Biochemist: The target is a PAS domain-containing protein from Aurantimonas. Its site mixes greasy side chains with acids and amides, across helices and a loop. How can a nanobody cover the former without stranding the latter?

The target sequence is MSNAMQEAVEEAVVRIQSNGTVLDVNRLAQRLVATQGGAGRWIQDEVALELIRAASRRQVAMEFHEPSV

The starting nanobody is QVKLEESGGGLVQAGGSLRLSCAASERDFIILLVAWFRQAPGAEREFVAVITRRSGSTYYADSVKGRFTISRDNAKVTVYLQMNNLKREDTAVYFCAVRARSRGGPGGEFGGYWGQGTQVTVSS

Modelled complex:
Amino acid sequence: MSNAMQEAVEEAVVRIQSNGTVLDVNRLAQRLVATQGGAGRWIQDEVALELIRAASRRQVAMEFHEPSV
Amino acid sequence: QVKLEESGGGLVQAGGSLRLSCAASERDFIILLVAWFRQAPGAEREFVAVITRRSGSTYYADSVKGRFTISRDNAKVTVYLQMNNLKREDTAVYFCAVRARSRGGPGGEFGGYWGQGTQVTVSS
């Protein structure tokens, strides 16, 4: 995973931590890959892992929302 | 929809071991990532461990690192949480959560799903 993506993950988790809100792992992973120009769906899974890692270390609440109908 | 079946919870003495299982159907969905969370009475739900489907990458909360191991079977259908050297602080309802994608979808539709939970009680 690139340094730019690692920085984007960290910045996003810090922002959520500061806002006191819940991190939606699936939606945020998709958004970060779209904005950072990542390739393929397996990159989203690695971004999701990094989001979980960063959120866990910062004690940020996480959720995995069900898909829309 | 994803159907999650959790099992393996129970009562165990401190220092003992348990192995939790989380089974998810892959016929209708591709399971991309599986995580375990736990919630003690009166506490917020906390992250325990995670494993990715493709690379098998794992990560553990500091409180369980070295004692718990997340893994999956050869068919990649069932994910396990091996819990060793259990402590009273590990008492909680354990939930598996998954990141999944529909097999029949256009390749961009993702969802998150939670199991019903399994109780782990560690006695002194």
């Amino acid at each position: 995973m690139s340094n730019a993506m690692q920085e984007a993950v960290e910045e996003a988790v810090v922002r959520i931590q500061s806002n006191g809100t819940v991190l939606d792992v699936n939606r945020l992973a998709q958004r970060l890959v779209a904005t950072q120009g990542g390739a393929g769906r397996w990159i989203q899974d690695e971004v999701a892992l990094e989001l979980i890692r960063a959120a866990s270390r910062r004690q940020v609440a996480m959720e995995f929302h069900e898909p829309s109908v | 929809q994803v159907k999650l079946e959790e099992s393996g919870g129970g009562l165990v003495q401190a220092g003992g071991s348990l192995r939790l299982s989380c089974a998810a159907s892959e016929r209708d969905f591709i399971i991309l990532l599986v995580a375990w969370f736990r919630q003690a009475p009166g506490a917020e739900r906390e992250f325990v461990a995670v494993i990715t489907r493709r690379s098998g990458s794992t990560y553990y909360a500091d409180s369980v690192k070295g004692r718990f191991t997340i893994s999956r079977d050869n068919a990649k259908v069932t994910v396990y949480l091996q819990m060793n050297n259990l402590k009273r602080e590990d008492t909680a309802v354990y939930f598996c959560a998954v990141r999944a994608r529909s097999r029949g979808g256009p390749g961009g539709e993702f969802g998150g799903y939670w199991g019903q939970g399994t109780q782990v009680t560690v006695s002194s």

Structural biologist: Every structure here, and every gain, loss or lack of change, is computed rather than measured. Numbering is sequential along each chain. Mutations are always in the binder, and each design is compared with its parent, the best so far.

Biochemist: Take L33->M, T58->Y and Y59->R. L33 in CDR1 rests on target A48 and I52. In CDR2, T58 has no steady partner and Y59 lies against target R53.

Structural biologist: Predicted affinity falls sharply, and no reliable pose emerges. Arginine beside target R53 may be repelled, though the mutations cannot be separated.

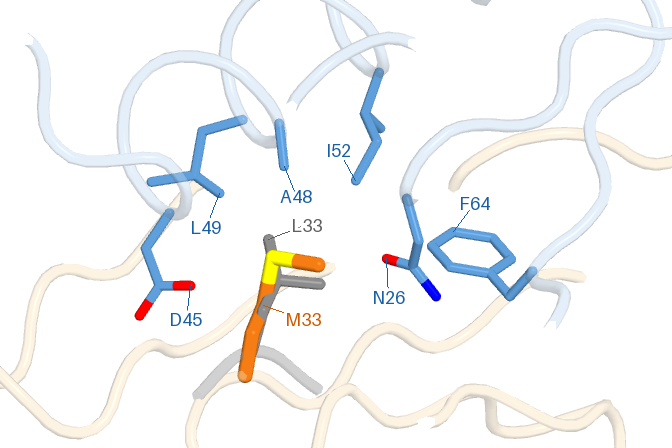
L33->M near target A48 and I52, with the old side chain gray, the new one orange and target residues blue. These views use one predicted model apiece and draw its polar contacts as dashes; a bond that most other predictions lack is treated as absent in the text.

Biochemist: What about E109->D, F110->W and G112->E in CDR3? E109 is unengaged, F110 touches target Q44, and G112 pairs its backbone with those of target H65 and E66.

Structural biologist: They are predicted to be very harmful, leaving the binder's placement uncertain. Glutamate might disturb the backbone pairing while bringing negative charge toward target E66.

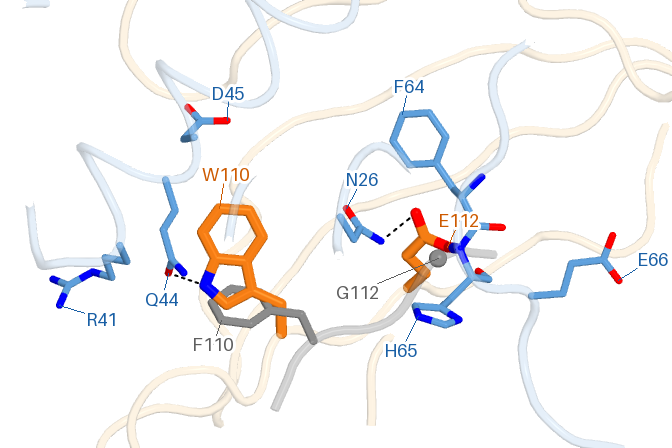
G112->E and F110->W near target Q44, H65 and E66.

Biochemist: Suppose those same contacts face F110->Q and G112->R, alongside T52->K, where threonine touches target L49?

Structural biologist: Computed binding goes far down, without a dependable pose. Designs with either charge at 112 suffer, so charge sign alone seems an unlikely explanation.

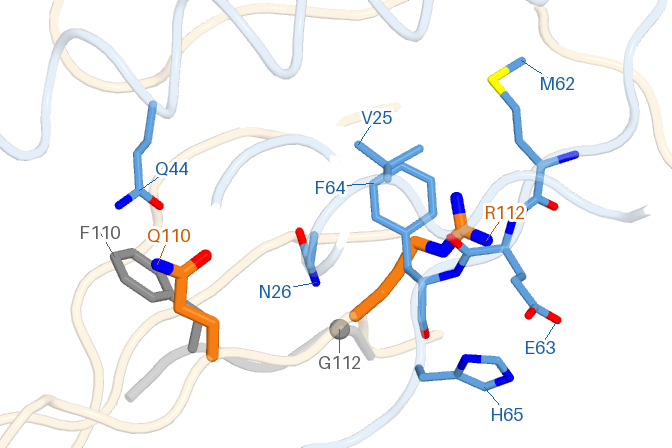
G112->R and F110->Q, overlaid on the parent's pose near target Q44 and H65.

Biochemist: And R101->K with Y113->F? R101 sits near the like charge of target R41, and Y113 lies on target E66 and P67.

Structural biologist: The pair is predicted to be harmless but no help, so the parent stays. K101 has no steady contact, and F113 only grazes target F64. Reduced repulsion may offset lost packing.

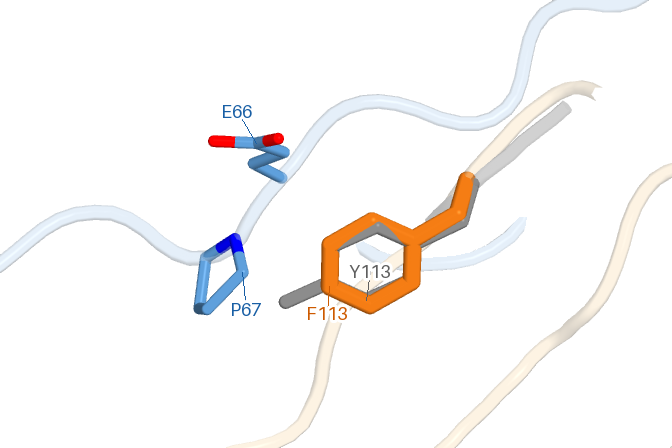
Y113->F with target E66 and P67.

Biochemist: How about S55->T, S57->A and G112->V? S55 has no regular partner, S57 brushes target L49, and G112 makes that backbone pairing.

Structural biologist: Predicted affinity falls steeply, and the complex is unresolved. Branched valine may fit poorly where glycine approaches the target loop, although both serines change too.

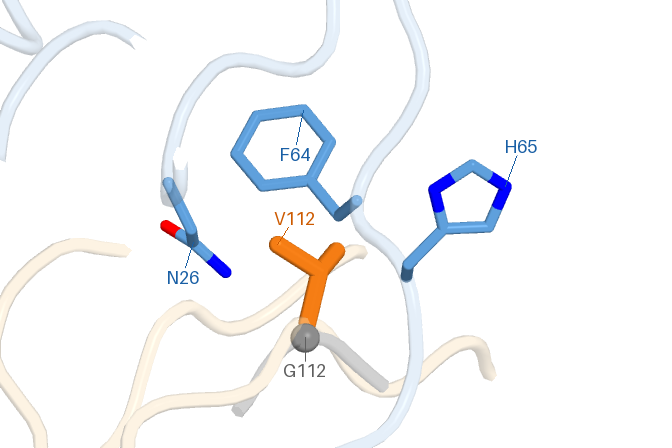
G112->V, overlaid on the parent's pose near target N26, F64 and H65.

Biochemist: Consider F110->Y, G111->F and G112->Y. F110 meets target Q44, while the backbones of G111 and G112 bond to target N26 and the target loop, respectively.

Structural biologist: Computed binding goes up, and this becomes the parent. Y112 lies against target N26, E66 and P67, while Y110 and F111 find no steady partners. Binder L33 moves from target A48 and I52 to D45, and binder T52 gains a hydrogen bond to target E46. These contacts may repay the lost backbone bonds.

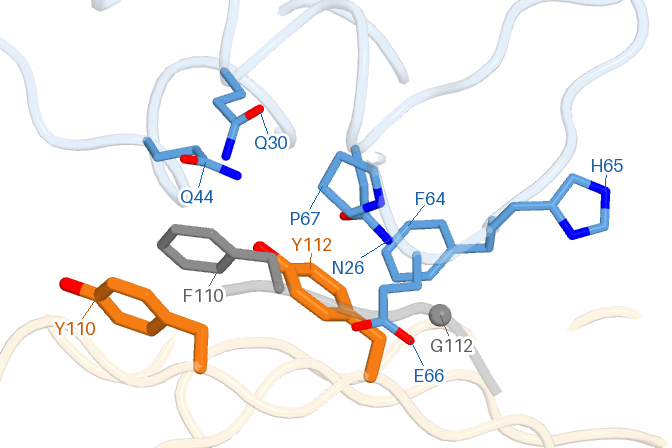
G112->Y and F110->Y near target N26, Q44, E66 and P67.

Biochemist: From there, what do L32->F, R54->K and R99->Q do? L32 grazes target D45, R54 touches target I43, and R99 contacts target Q44 and forms a salt bridge with D45.

Structural biologist: The set is predicted to be very harmful, with no trustworthy pose. Glutamine cannot keep the salt bridge, but added bulk at 32 could equally be responsible.

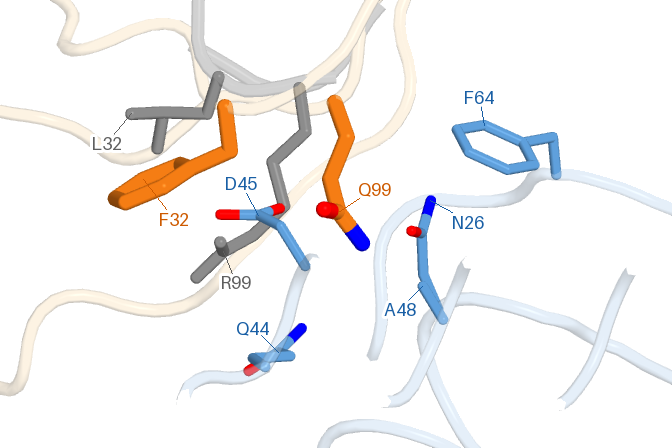
R99->Q and L32->F, overlaid on the parent's pose near target Q44 and D45.

Biochemist: And L32->V, T52->I and S57->R? T52 lies among target D45, E46 and L49, hydrogen bonding to E46. L32 and S57 only skim that patch.

Structural biologist: There is a large fall in predicted affinity, and no clear pose. Isoleucine lacks threonine's hydroxyl, which plausibly costs target E46 a partner.

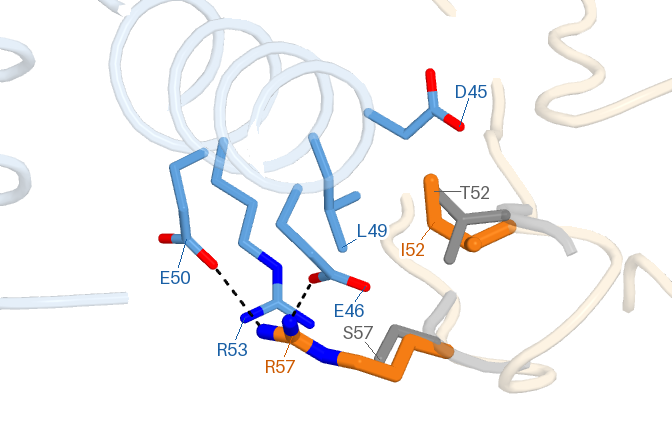
T52->I and S57->R near target D45, E46, L49 and R53.

Biochemist: Take S55->A, S57->Y and Y112->R. S55 bonds to target E46 through backbone and side chain, S57 brushes target E46 and L49, and Y112 covers target N26, E66 and P67.

Structural biologist: Computed binding goes down sharply. With the geometry uncertain, I can only suspect the loss of the serine hydroxyl or the ring at 112.

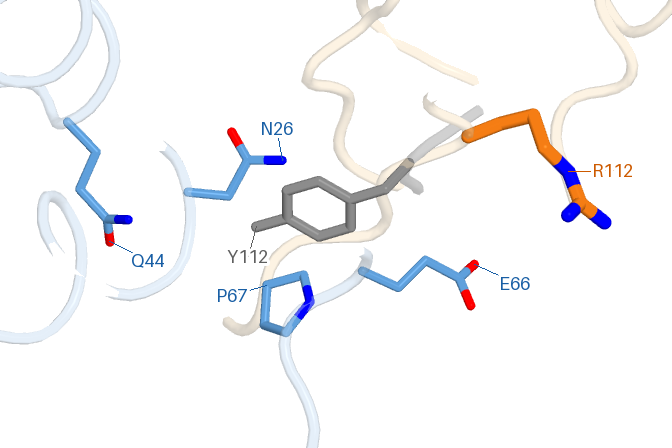
Y112->R near target N26, E66 and P67.

Biochemist: What about V50->F with V98->A? V50 sits on target L49 and I52, while V98 has no lasting target contact.

Structural biologist: Predicted affinity falls a long way. F50 reaches target A48 as well, but binder T52 stops packing against target D45 and E46, and binder S55 loses its backbone bond to E46. The larger ring may wedge CDR2 away from the helix.

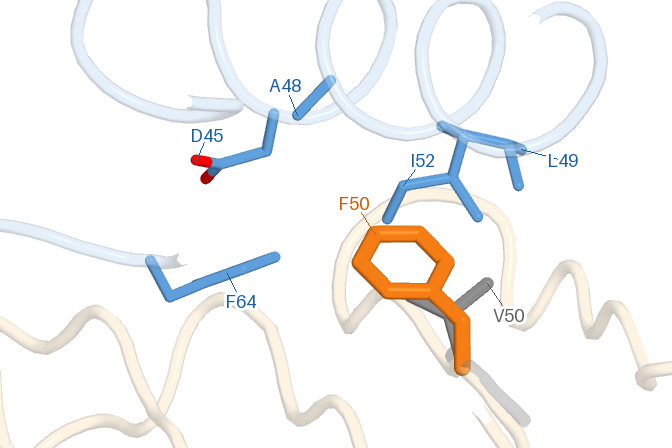
V50->F near target A48, L49 and I52.

Biochemist: Then V50->Y at that spot, with Y59->M and A97->Y? Y59 rests on target R53 and S56, and A97 on target F64.

Structural biologist: These are predicted to be very harmful. The binder sits differently: Y50 bonds to target N26 and touches F64, M59 meets target D45, A48 and L49, and Y97 bonds to the backbone of target M62. Probably the original arrangement cannot house the new rings.

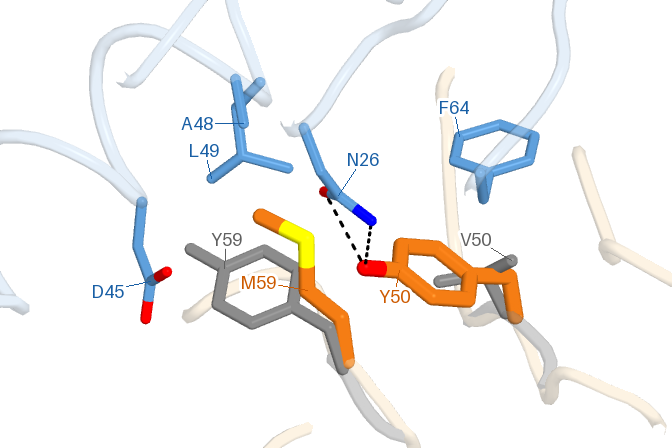
Y59->M and V50->Y near target N26, D45, L49 and F64, with the parent overlaid on the new pose.

Biochemist: And Y59->D, A97->M and Y112->W? The first two replace those same contacts, and Y112 spans target N26, E66 and P67.

Structural biologist: Computed binding goes far down, with no credible pose. Aspartate might complement target R53, but it gives up aromatic packing, and the larger residues may crowd the target loop.

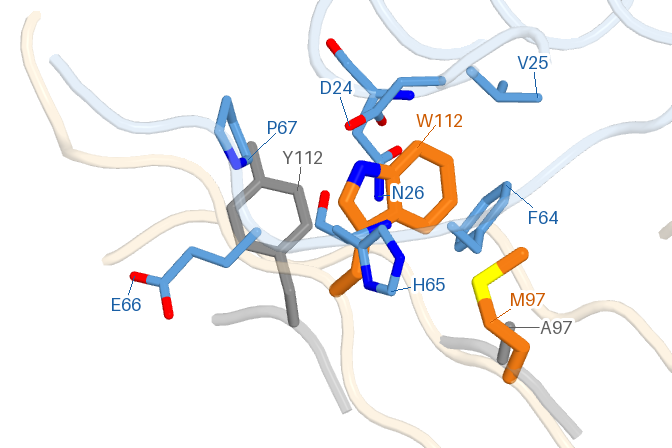
Y112->W and A97->M, overlaid on the parent's pose near target N26, F64 and P67.

Biochemist: What if those tyrosines change through Y59->M and Y112->F, while S55->N alters a partner of target E46?

Structural biologist: Predicted affinity falls heavily, and the placement is unreliable. Phenylalanine removes only a hydroxyl, but the contacts cannot tell us which mutation matters.

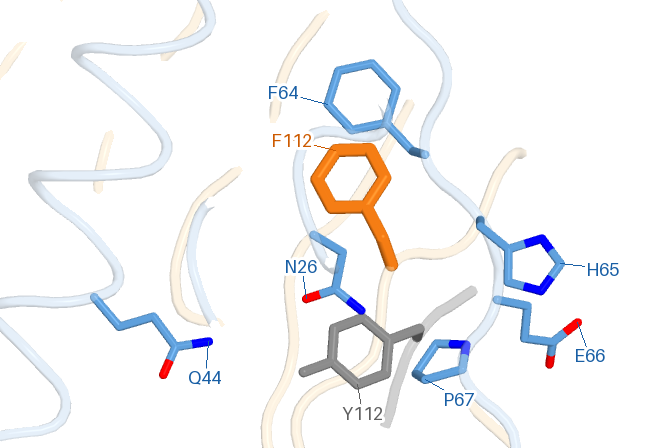
Y112->F near target N26, E66 and P67.

Biochemist: Consider L32->F, at the light contact with target D45, plus Y112->D, at the ring beside target E66 and P67.

Structural biologist: The pair is predicted to be very harmful and yields no convincing complex. Aspartate may be repelled by target E66, though F32 is again a suspect.

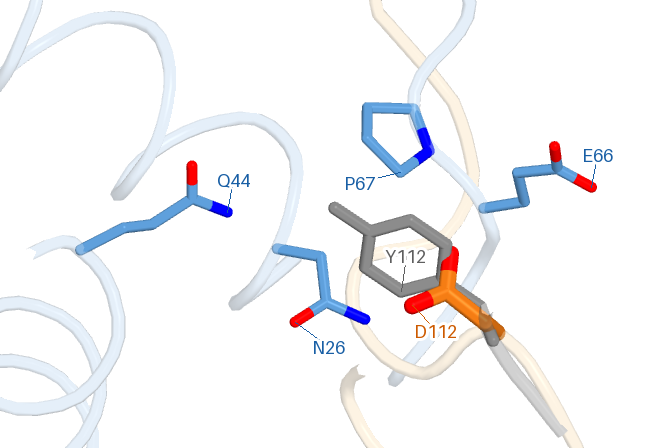
Y112->D, overlaid on the parent's pose near target N26, E66 and P67.

Biochemist: How about S55->G, R99->V and Y112->G? S55 bonds to target E46, R99 pairs with target D45, and Y112 lies over target N26, E66 and P67.

Structural biologist: Predicted affinity rises greatly, making this the parent. The pose shifts: V99 nestles against target N26 and F64, G112 pairs backbones with target H65, and G55 has no steady partner. Binder L33 returns to target A48 and I52, while binder T52 loses its bond to target E46. Nonpolar packing and backbone pairing seem to outweigh the surrendered polar contacts, though no single mutation can take credit.

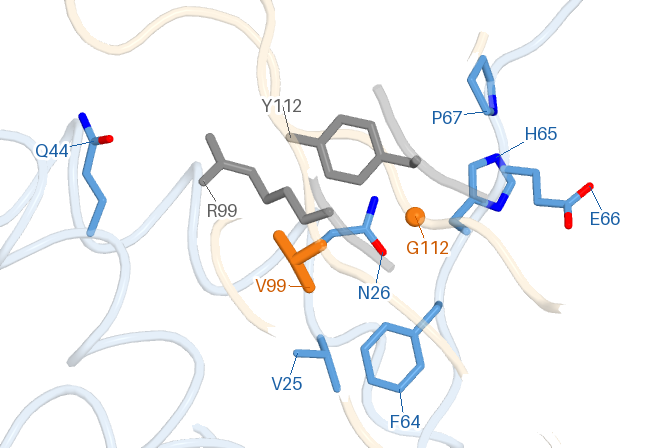
Y112->G and R99->V near target N26, F64 and H65.

Biochemist: Next, T52->N, E109->F and Y110->I? T52 touches target D45 and L49, and E109 grazes target Q30. Y110 now covers target N26, A29, Q30 and Q44, with a backbone bond to Q30.

Structural biologist: Computed binding goes down steeply. N52 disengages, F109 still only brushes target Q30, and I110 loses target A29 and the backbone bond. Binder R54 and R101 also lose hydrogen bonds. Asparagine may suit target L49 poorly, and isoleucine's branching near the backbone may strain CDR3.

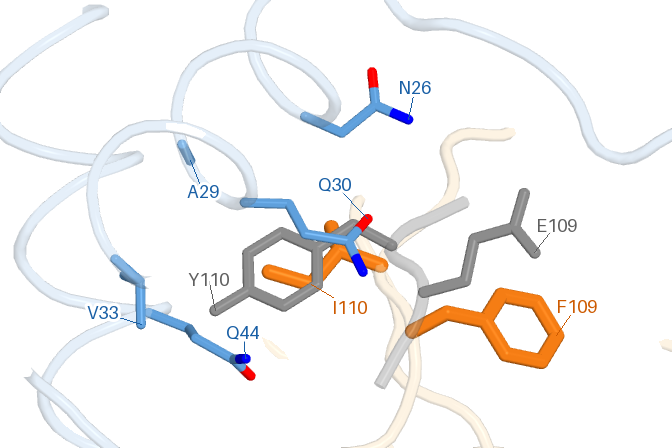
Y110->I and E109->F near target N26, A29, Q30 and Q44.

Biochemist: And V98->I with G108->Q? The old residues lightly touch target F64 and Q30, respectively.

Structural biologist: Predicted affinity is essentially unchanged, and the parent is kept. Both contacts remain glancing, which suggests these side chains contribute little.

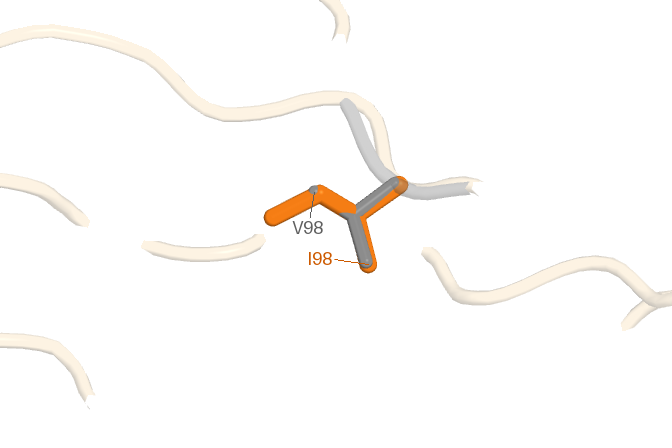
V98->I, with no target residue close enough to draw.

Biochemist: What of V99->I and Y110->L? V99 meets target N26 and F64, and Y110 occupies the patch around target Q30.

Structural biologist: They are predicted to be helpful, and both carry forward. I99 additionally reaches target V25. L110 fits against target N26, Q30 and Q44, with backbone bonds to N26 and Q30. Binder L33 and A35 gain contact with target F64, and the backbone of binder G108 bonds to target Q44. Isoleucine may fill spare room while leucine lets CDR3 settle.

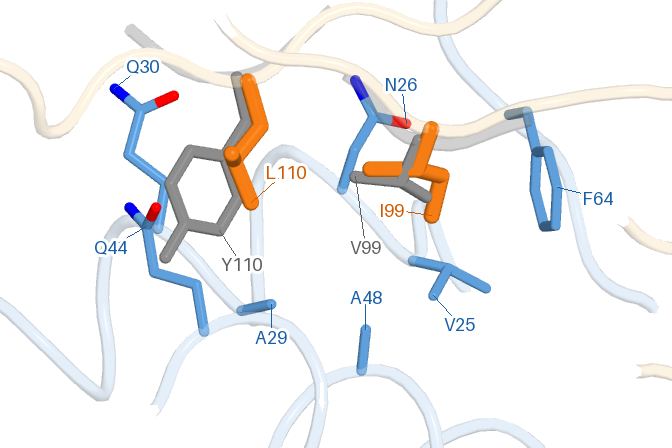
Y110->L and V99->I near target V25, N26, Q30, Q44 and F64.

Biochemist: And Y59->T with G112->R? Y59 lies on target R53 and S56, and G112 pairs with target H65.

Structural biologist: Computed binding goes sharply down, with no reliable pose. Threonine probably covers less of the helix, and arginine may disrupt the backbone pairing.

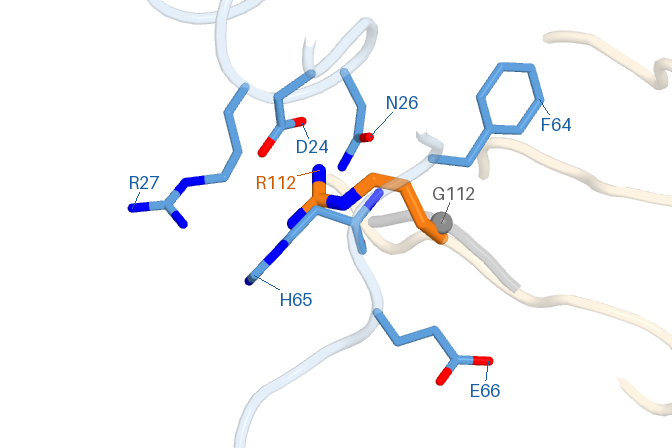
G112->R, overlaid on the parent's pose near target N26, H65 and E66.

Biochemist: Which design comes out best overall?

Structural biologist: The one carrying S55->G, R99->I, F110->L and G111->F relative to the start. Its predicted affinity is far higher, and its interface is modelled with confidence.

Its sequence is QVKLEESGGGLVQAGGSLRLSCAASERDFIILLVAWFRQAPGAEREFVAVITRRGGSTYYADSVKGRFTISRDNAKVTVYLQMNNLKREDTAVYFCAVIARSRGGPGGELFGYWGQGTQVTVSS

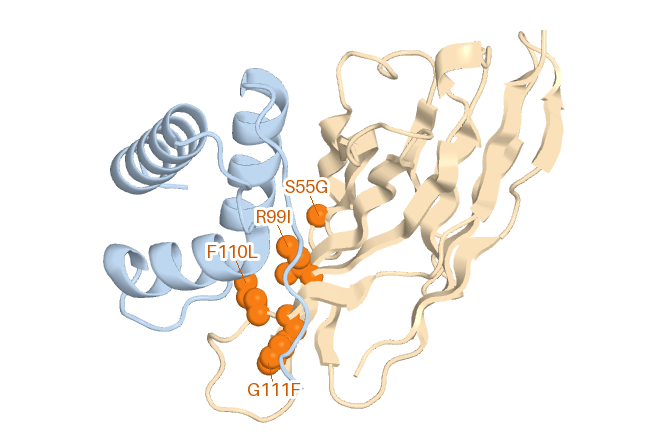
The final complex, with the target pale blue, the binder pale orange and side chains that differ from the start as orange spheres.

Biochemist: So what does this target want from a binder?

Structural biologist: The predictions favor a fitted nonpolar surface. Binder L33, A35, F37, A97, I99 and W114 surround target F64, while binder L33, F47 and V50 cover target I52. They favor an aliphatic residue at 99 together with leucine at 110, whose backbone bonds to target N26 and Q30. Glycine at 112 permits backbone pairing with target H65, although tyrosine serves in another arrangement. Threonine at 52 and tyrosine at 59 appear worth keeping against target L49 and R53.

They disfavor aromatic rings at 50, bulk at 97 and charge at 112, with the caution that each appears only alongside other mutations. Close packing and satisfied backbone groups seem to matter more here than preserving every bond to target D45 and E46.